# Side-chain swaps in a minibinder against a Hypericibacter MORN repeat variant

The target, a MORN repeat variant from Hypericibacter, posed a mixed chemical problem. The strands at the site carried aromatic and aliphatic side chains interspersed with acids and arginines, so a binder had to cover nonpolar surface while accommodating both kinds of charge. All structures and binding outcomes described here were predicted by computation, and none was measured.

Target sequence: MCQESKTEIRRRTDEAGGFVEETEMVDGQPHGTRRIWSKTGIQIGMAEFSRGKLHGRCLVWFDDGRLYIESSYFEGRLDGEYRSFWPNGKPREAGRYKDGARIGTYQWFDETGKLITEDSDGSPGSGPRVS

Starting binder, 65 residues in two helices: MSEEEEKEELEEEVDEIFSKLYKLFEELKEIYQDPKAPKEVREIIKFAIARFFQMLAELDEILSQ

A model of the two together, with the target as the first chain:
Amino acid sequence: MCQESKTEIRRRTDEAGGFVEETEMVDGQPHGTRRIWSKTGIQIGMAEFSRGKLHGRCLVWFDDGRLYIESSYFEGRLDGEYRSFWPNGKPREAGRYKDGARIGTYQWFDETGKLITEDSDGSPGSGPRVS
Amino acid sequence: MSEEEEKEELEEEVDEIFSKLYKLFEELKEIYQDPKAPKEVREIIKFAIARFFQMLAELDEILSQ
């Protein structure tokens, strides 16, 4: 009957017109998607949550609406593919994380799309921690 | 002051705090996109962006109490 666990969409806005944010909430915690738009209506951020923790995709956009960063999280830690892009839309970096640490090959590209470095000392635990 | 008025004042204060945090988010994005930034700085900013979203979620929990 009374279901406090139903999905609600909580909205925040700055009356000075600085941003708009919408967040799916369950029992007072982010659960589902948080989206953030700039004052000009461009989506600038999206993050997926499970019970208040980053879980799933996390996307960041340039101010012109092009994708900038694409990342994945498991319970608040980087886990899965990580990609970023130059303003011209070309790949900037690409790699994978497990439990907050880089694994396998991690690549960096210049603005023309040319591979400039490749880190392969990326056994689990060799990259920066993020949690 | 009524419960509704108290809640409204809190929501306004929260909105202002989040506005400042989103401005910081925009600044982090600008630093991260700088092709002249050292690799180490870019890694630090990547870490900060990840912490930013988690911090917002923790603030939501505190405010929902």

Each variant was made from the best design so far, called the current lead, and compared with it.

## F18K

In silico, F18K raised affinity by a large margin. In the binder's first helix, F18 had rested against target R12. The lysine kept that contact and added a salt bridge to target E21, which plausibly outweighed its proximity to the positive R12 and R34. This variant became the current lead.

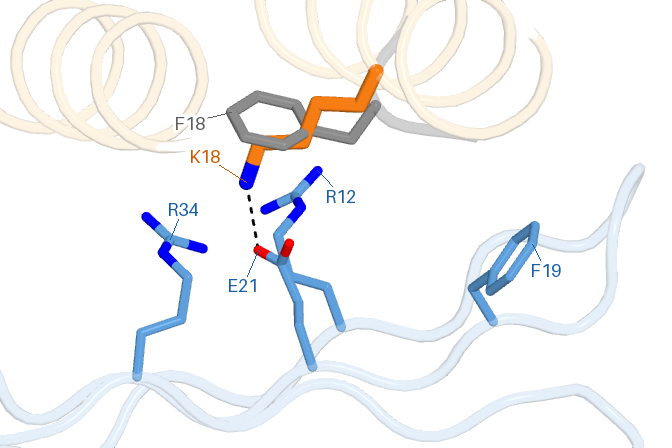
F18K beside target R12, F19, E21 and R34, with the old side chain gray, the new one orange and target residues blue. Only one of the repeated predictions is pictured each time, with dashes for its possible hydrogen bonds; the discussion ignores those that don't recur across predictions.

## K46R

K46R, in the second helix, seemed to hurt predicted binding. The lysine had lain against target Y82, formed a salt bridge with E93 and hydrogen-bonded to Y97 and Y106. Arginine kept the Y82 and E93 contacts but lost those hydrogen bonds, suggesting that its broader head fitted the site less well. The swap was dropped.

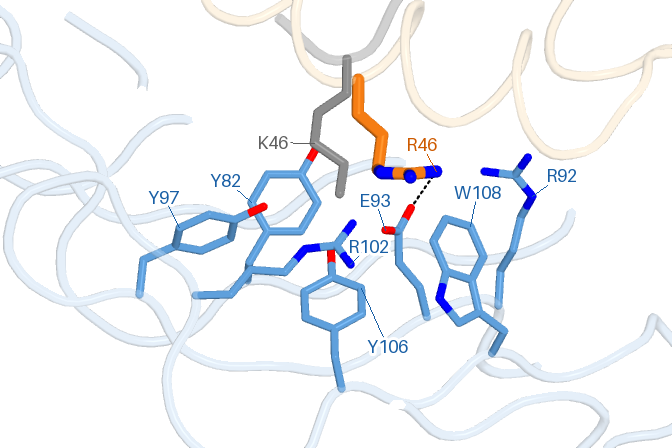
K46R among target Y82, E93, Y97, R102 and Y106.

## D15E and E61N

With D15E and E61N together, the binder was predicted to hold the target far more loosely, and in a different pose. Binder position 15 lost its salt bridge to target R12, while position 61 left target Q29 for L54 and G76. Neither swap could be blamed individually, and neither was kept.

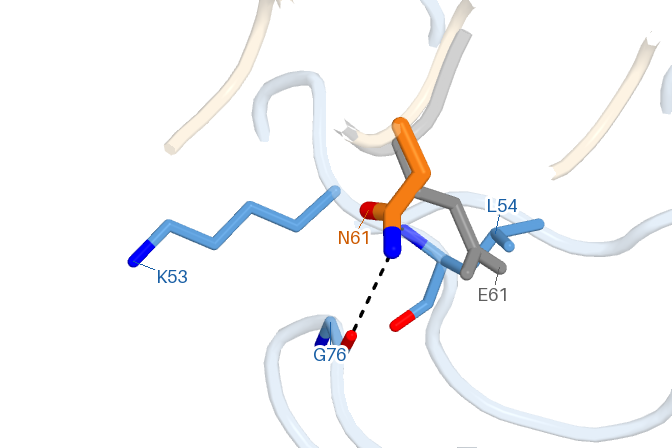
E61N near target K53, L54 and G76, with the old binder laid onto the new pose.

## F53T

Relative to the current lead, F53T strongly disfavored the modelled complex. From the second helix, F53 had covered a nonpolar patch formed by target I36, A47, L54, C58 and V60. The variant could not be placed reliably, probably because a small, polar threonine could not fill that space. Phenylalanine was retained.

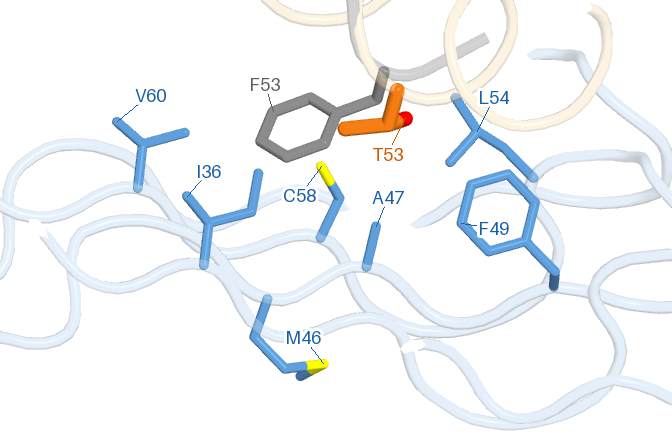
F53T near target I36, A47, L54, C58 and V60, with the variant laid onto the earlier pose.

## L63F

The L63F variant was predicted to be a looser binder than the current lead. Near the binder's C-terminus, L63 had only grazed target R10, and phenylalanine found no lasting partner. The ring may have been too bulky, although the contacts did not establish a cause. The swap was dropped.

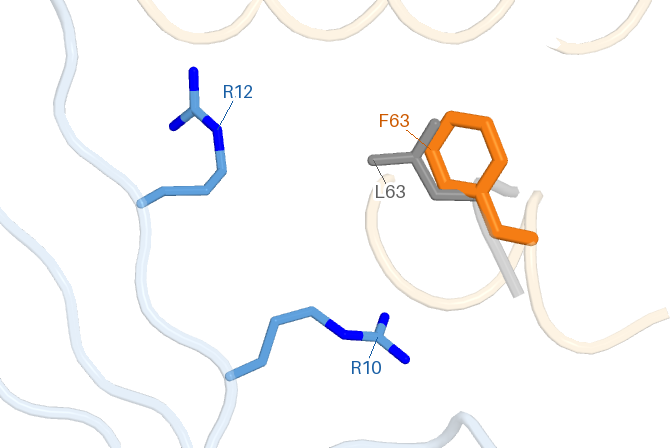
L63F beside target R10 and R12.

## K46R and F53Y

In silico, combining K46R with F53Y lowered affinity sharply. Binder R46 hydrogen-bonded to target Y82, Y97 and Y106, while Y53 kept the nonpolar contacts and added a hydrogen bond to the backbone of target L59. Because K46R alone had cost less, the tyrosine probably contributed, perhaps through the cost of burying a hydroxyl. Both swaps were dropped.

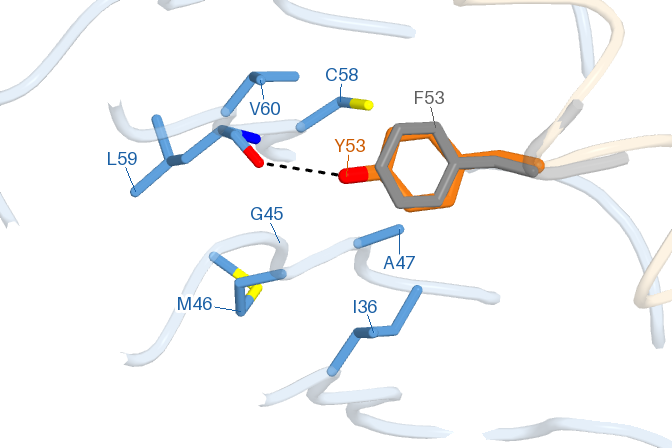
F53Y among target I36, A47, C58, L59 and V60.

## L63V

L63V seemed not to matter for predicted binding. Like leucine, valine only brushed target R10, so the smaller side chain had little contact to lose. The current lead was unchanged.

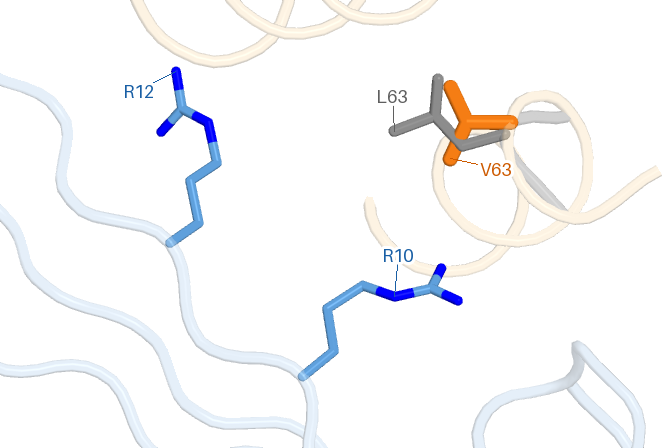
L63V beside target R10 and R12.

## S19E and F53Y

Once S19E and F53Y were introduced, the binder was expected to bind far more loosely. Binder S19 had hydrogen-bonded to target D14, so glutamate may have set two acids against each other, while tyrosine again brought a hydroxyl to the nonpolar patch. No dependable pose emerged to test either explanation, and the pair was discarded.

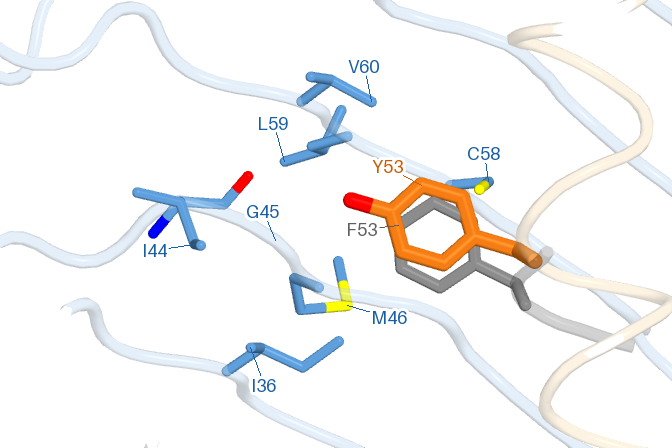
F53Y near target I36, C58, L59 and V60.

## E61T

Against the current lead, E61T strongly disfavored predicted complex formation. Late in the second helix, E61 had leaned on and hydrogen-bonded to Q29 in a target loop. Threonine made no stable contact, probably for lack of reach, and the distant salt bridge from binder K29 to target D63 also disappeared. Glutamate was retained.

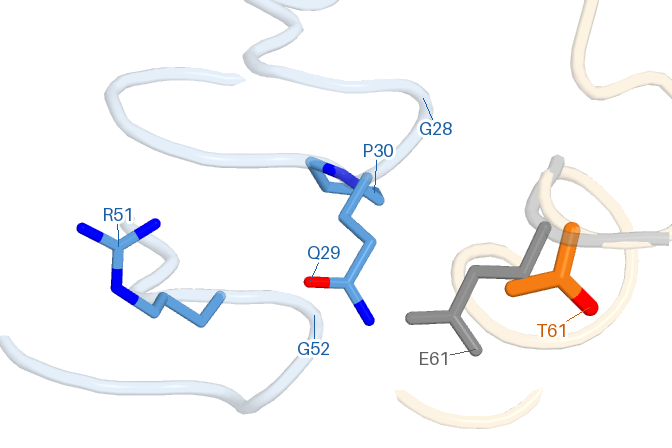
E61T beside target G28, Q29 and P30.

## Y32L

The Y32L variant was predicted to be on par with the current lead. Late in the first helix, Y32 had lain against target Y68, I69 and R92 and hydrogen-bonded to E93. Leucine kept the Y68 packing and made backbone hydrogen bonds to Y68 and R92, which suggested that the phenol was dispensable. The swap was not carried forward.

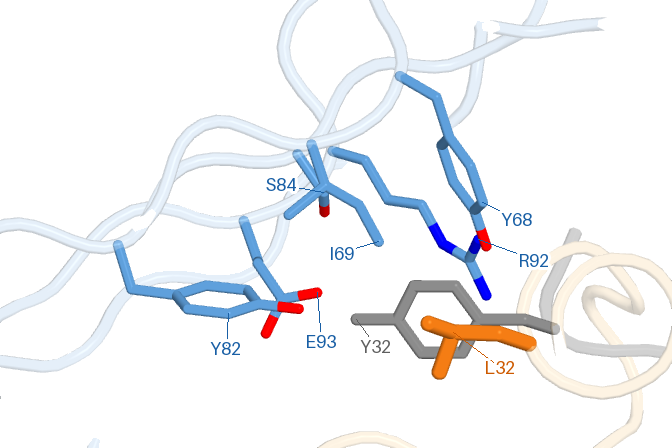
Y32L near target Y68, I69, R92 and E93.

## A57W

In silico, A57W left affinity about the same. In the second helix, A57 had touched target P30 and F49, and tryptophan extended this to T23, H31, G32, R34 and G52. Losses elsewhere, including binder F53's contact with target L54 and binder E61's hydrogen bond to target Q29, may have offset the added surface. Alanine stayed.

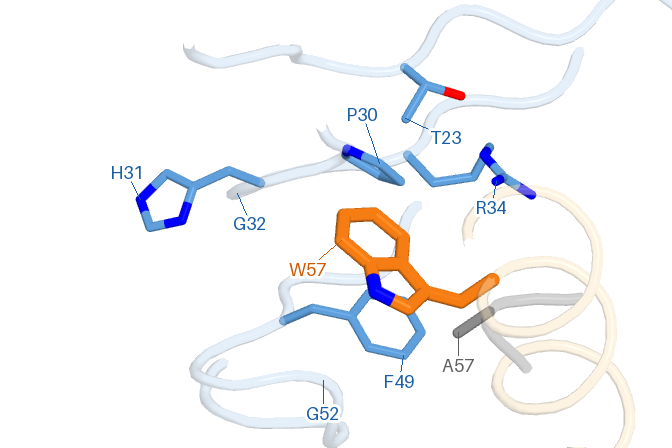
A57W among target T23, P30, R34, F49 and G52.

## A50G

A50G seemed to help predicted binding. Midway along the second helix, A50 had pressed against target Y73, whereas glycine only skimmed Y73 and L54. Removing the methyl group may have relieved crowding, but no new contact explained the gain. This variant became the current lead.

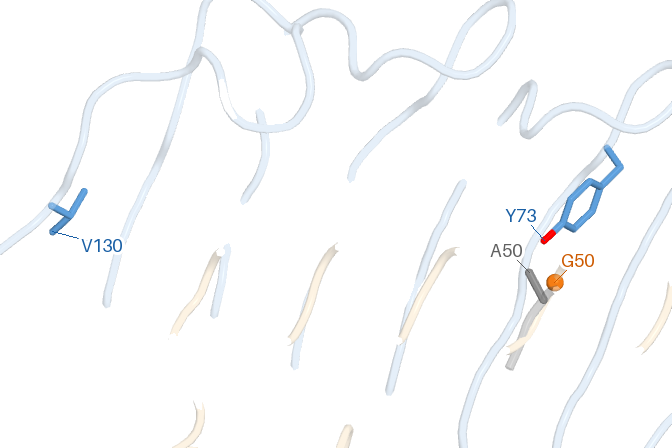
A50G near target Y73 and V130.

## K39D

With K39D, the binder was predicted to bind much as before. At the start of the second helix, K39 had formed a salt bridge with target D119. Aspartate paired with target R102 instead and hydrogen-bonded to the G127 backbone, so either charge apparently found a partner. The swap was not kept.

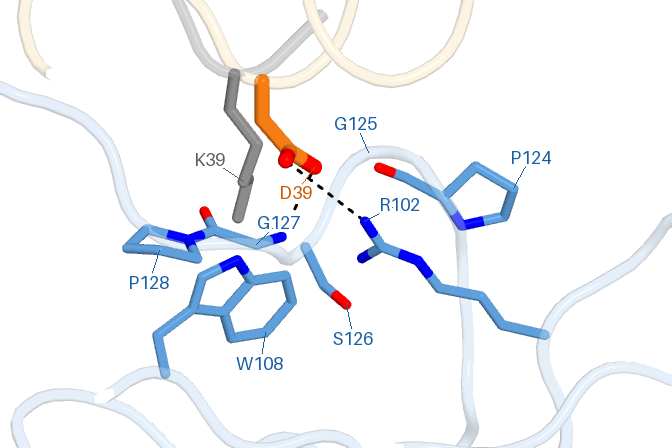
K39D near target R102, W108 and G127.

## K46R with G50 in place

Relative to the current lead, now carrying G50, K46R disfavored the modelled complex. Arginine preserved the lysine's contacts with target Y82, E93, Y97 and Y106, so missing hydrogen bonds could not be the general explanation at this position. It lay near the positive target R102, but so had lysine in earlier models, leaving the cause uncertain. Lysine was retained.

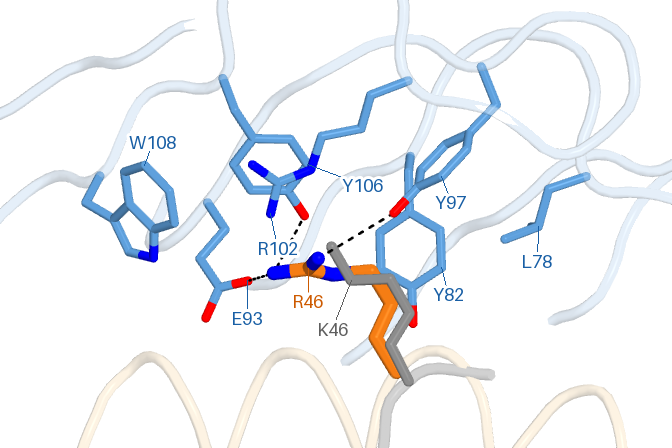
K46R among target Y82, E93, Y97, R102 and Y106.

## S19R and Q33M

The variant with S19R and Q33M was predicted to be tighter than the current lead. In the first helix, R19 replaced serine's hydrogen bond to target D14 with a salt bridge and also lay against A16 and G17. At the end of that helix, M33 kept glutamine's contacts with target F62 and Y68 and reached W86, P87 and R92. Charge pairing and wider nonpolar packing were both plausible contributors, but neither swap was tested alone. Both entered the current lead.

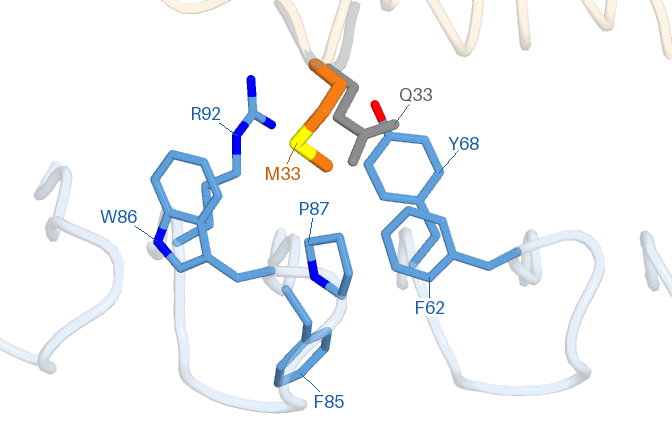
Q33M among target F62, Y68, W86, P87 and R92.

## E40D

In silico, E40D did not appreciably alter affinity. Neither acid at this position early in the second helix made lasting contact with the target, so the change in length probably had little to act on. Glutamate stayed.

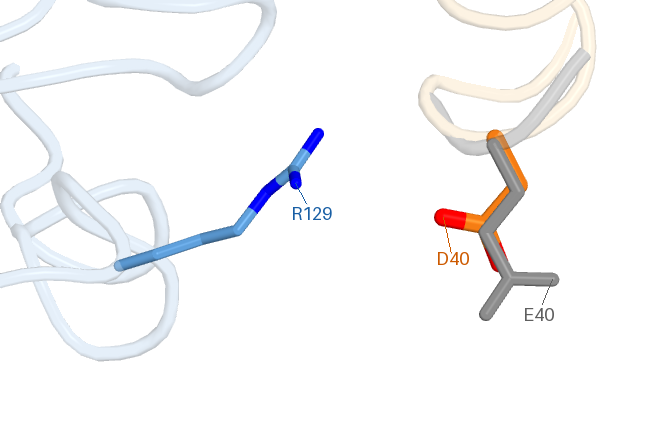
E40D with target R129.

## L63T

L63T seemed to make little difference to predicted binding. Where leucine had only grazed target R10, threonine hydrogen-bonded to it, but binder S64 lost its own bond to that arginine in an apparently even exchange. The swap was not kept.

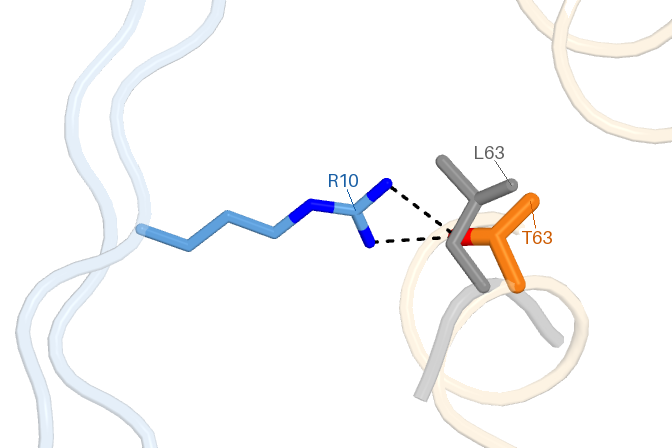
L63T beside target R10.

## The final design

The best design was the S19R and Q33M variant, which also carried F18K and A50G. It was predicted to bind far better than the starting binder, with a confidently modelled interface.

Final sequence: MSEEEEKEELEEEVDEIKRKLYKLFEELKEIYMDPKAPKEVREIIKFAIGRFFQMLAELDEILSQ

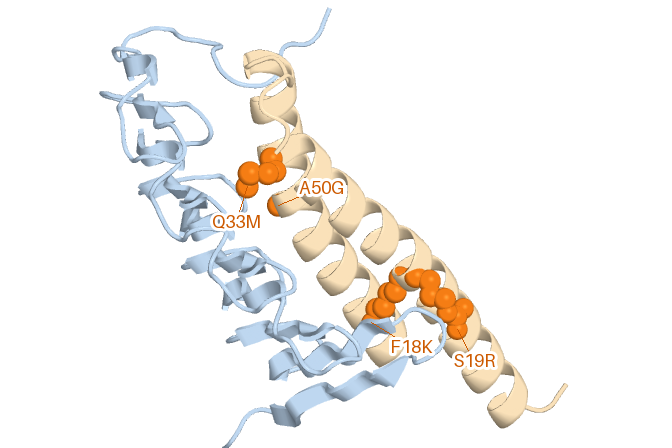
The final complex, with the target pale blue, the binder pale orange and side chains that differ from the start as orange spheres.

## What the target wanted from a binder

The predictions favored phenylalanine at binder position 53, over the nonpolar patch around target I36, C58 and V60. They also favored lysine at position 46, between target E93 and its neighboring tyrosines, and glutamate at position 61, against the target's Q29 loop. Lysine at binder position 18, paired with target E21, gave the largest predicted gain, and glycine was preferred to alanine at position 50, facing target Y73. Arginine at 19, opposite target D14, and methionine at 33, beside target F62, Y68 and W86, were favored as a pair.

Binder positions 32, 39, 40 and 57 tolerated the swaps tried, as did position 63 with valine or threonine, and extra contact alone did not ensure a gain. The predictions argued against threonine at binder position 53 or 61, arginine at 46 and phenylalanine at 63. F53Y, S19E, D15E and E61N also warranted caution, although each appeared only alongside another swap.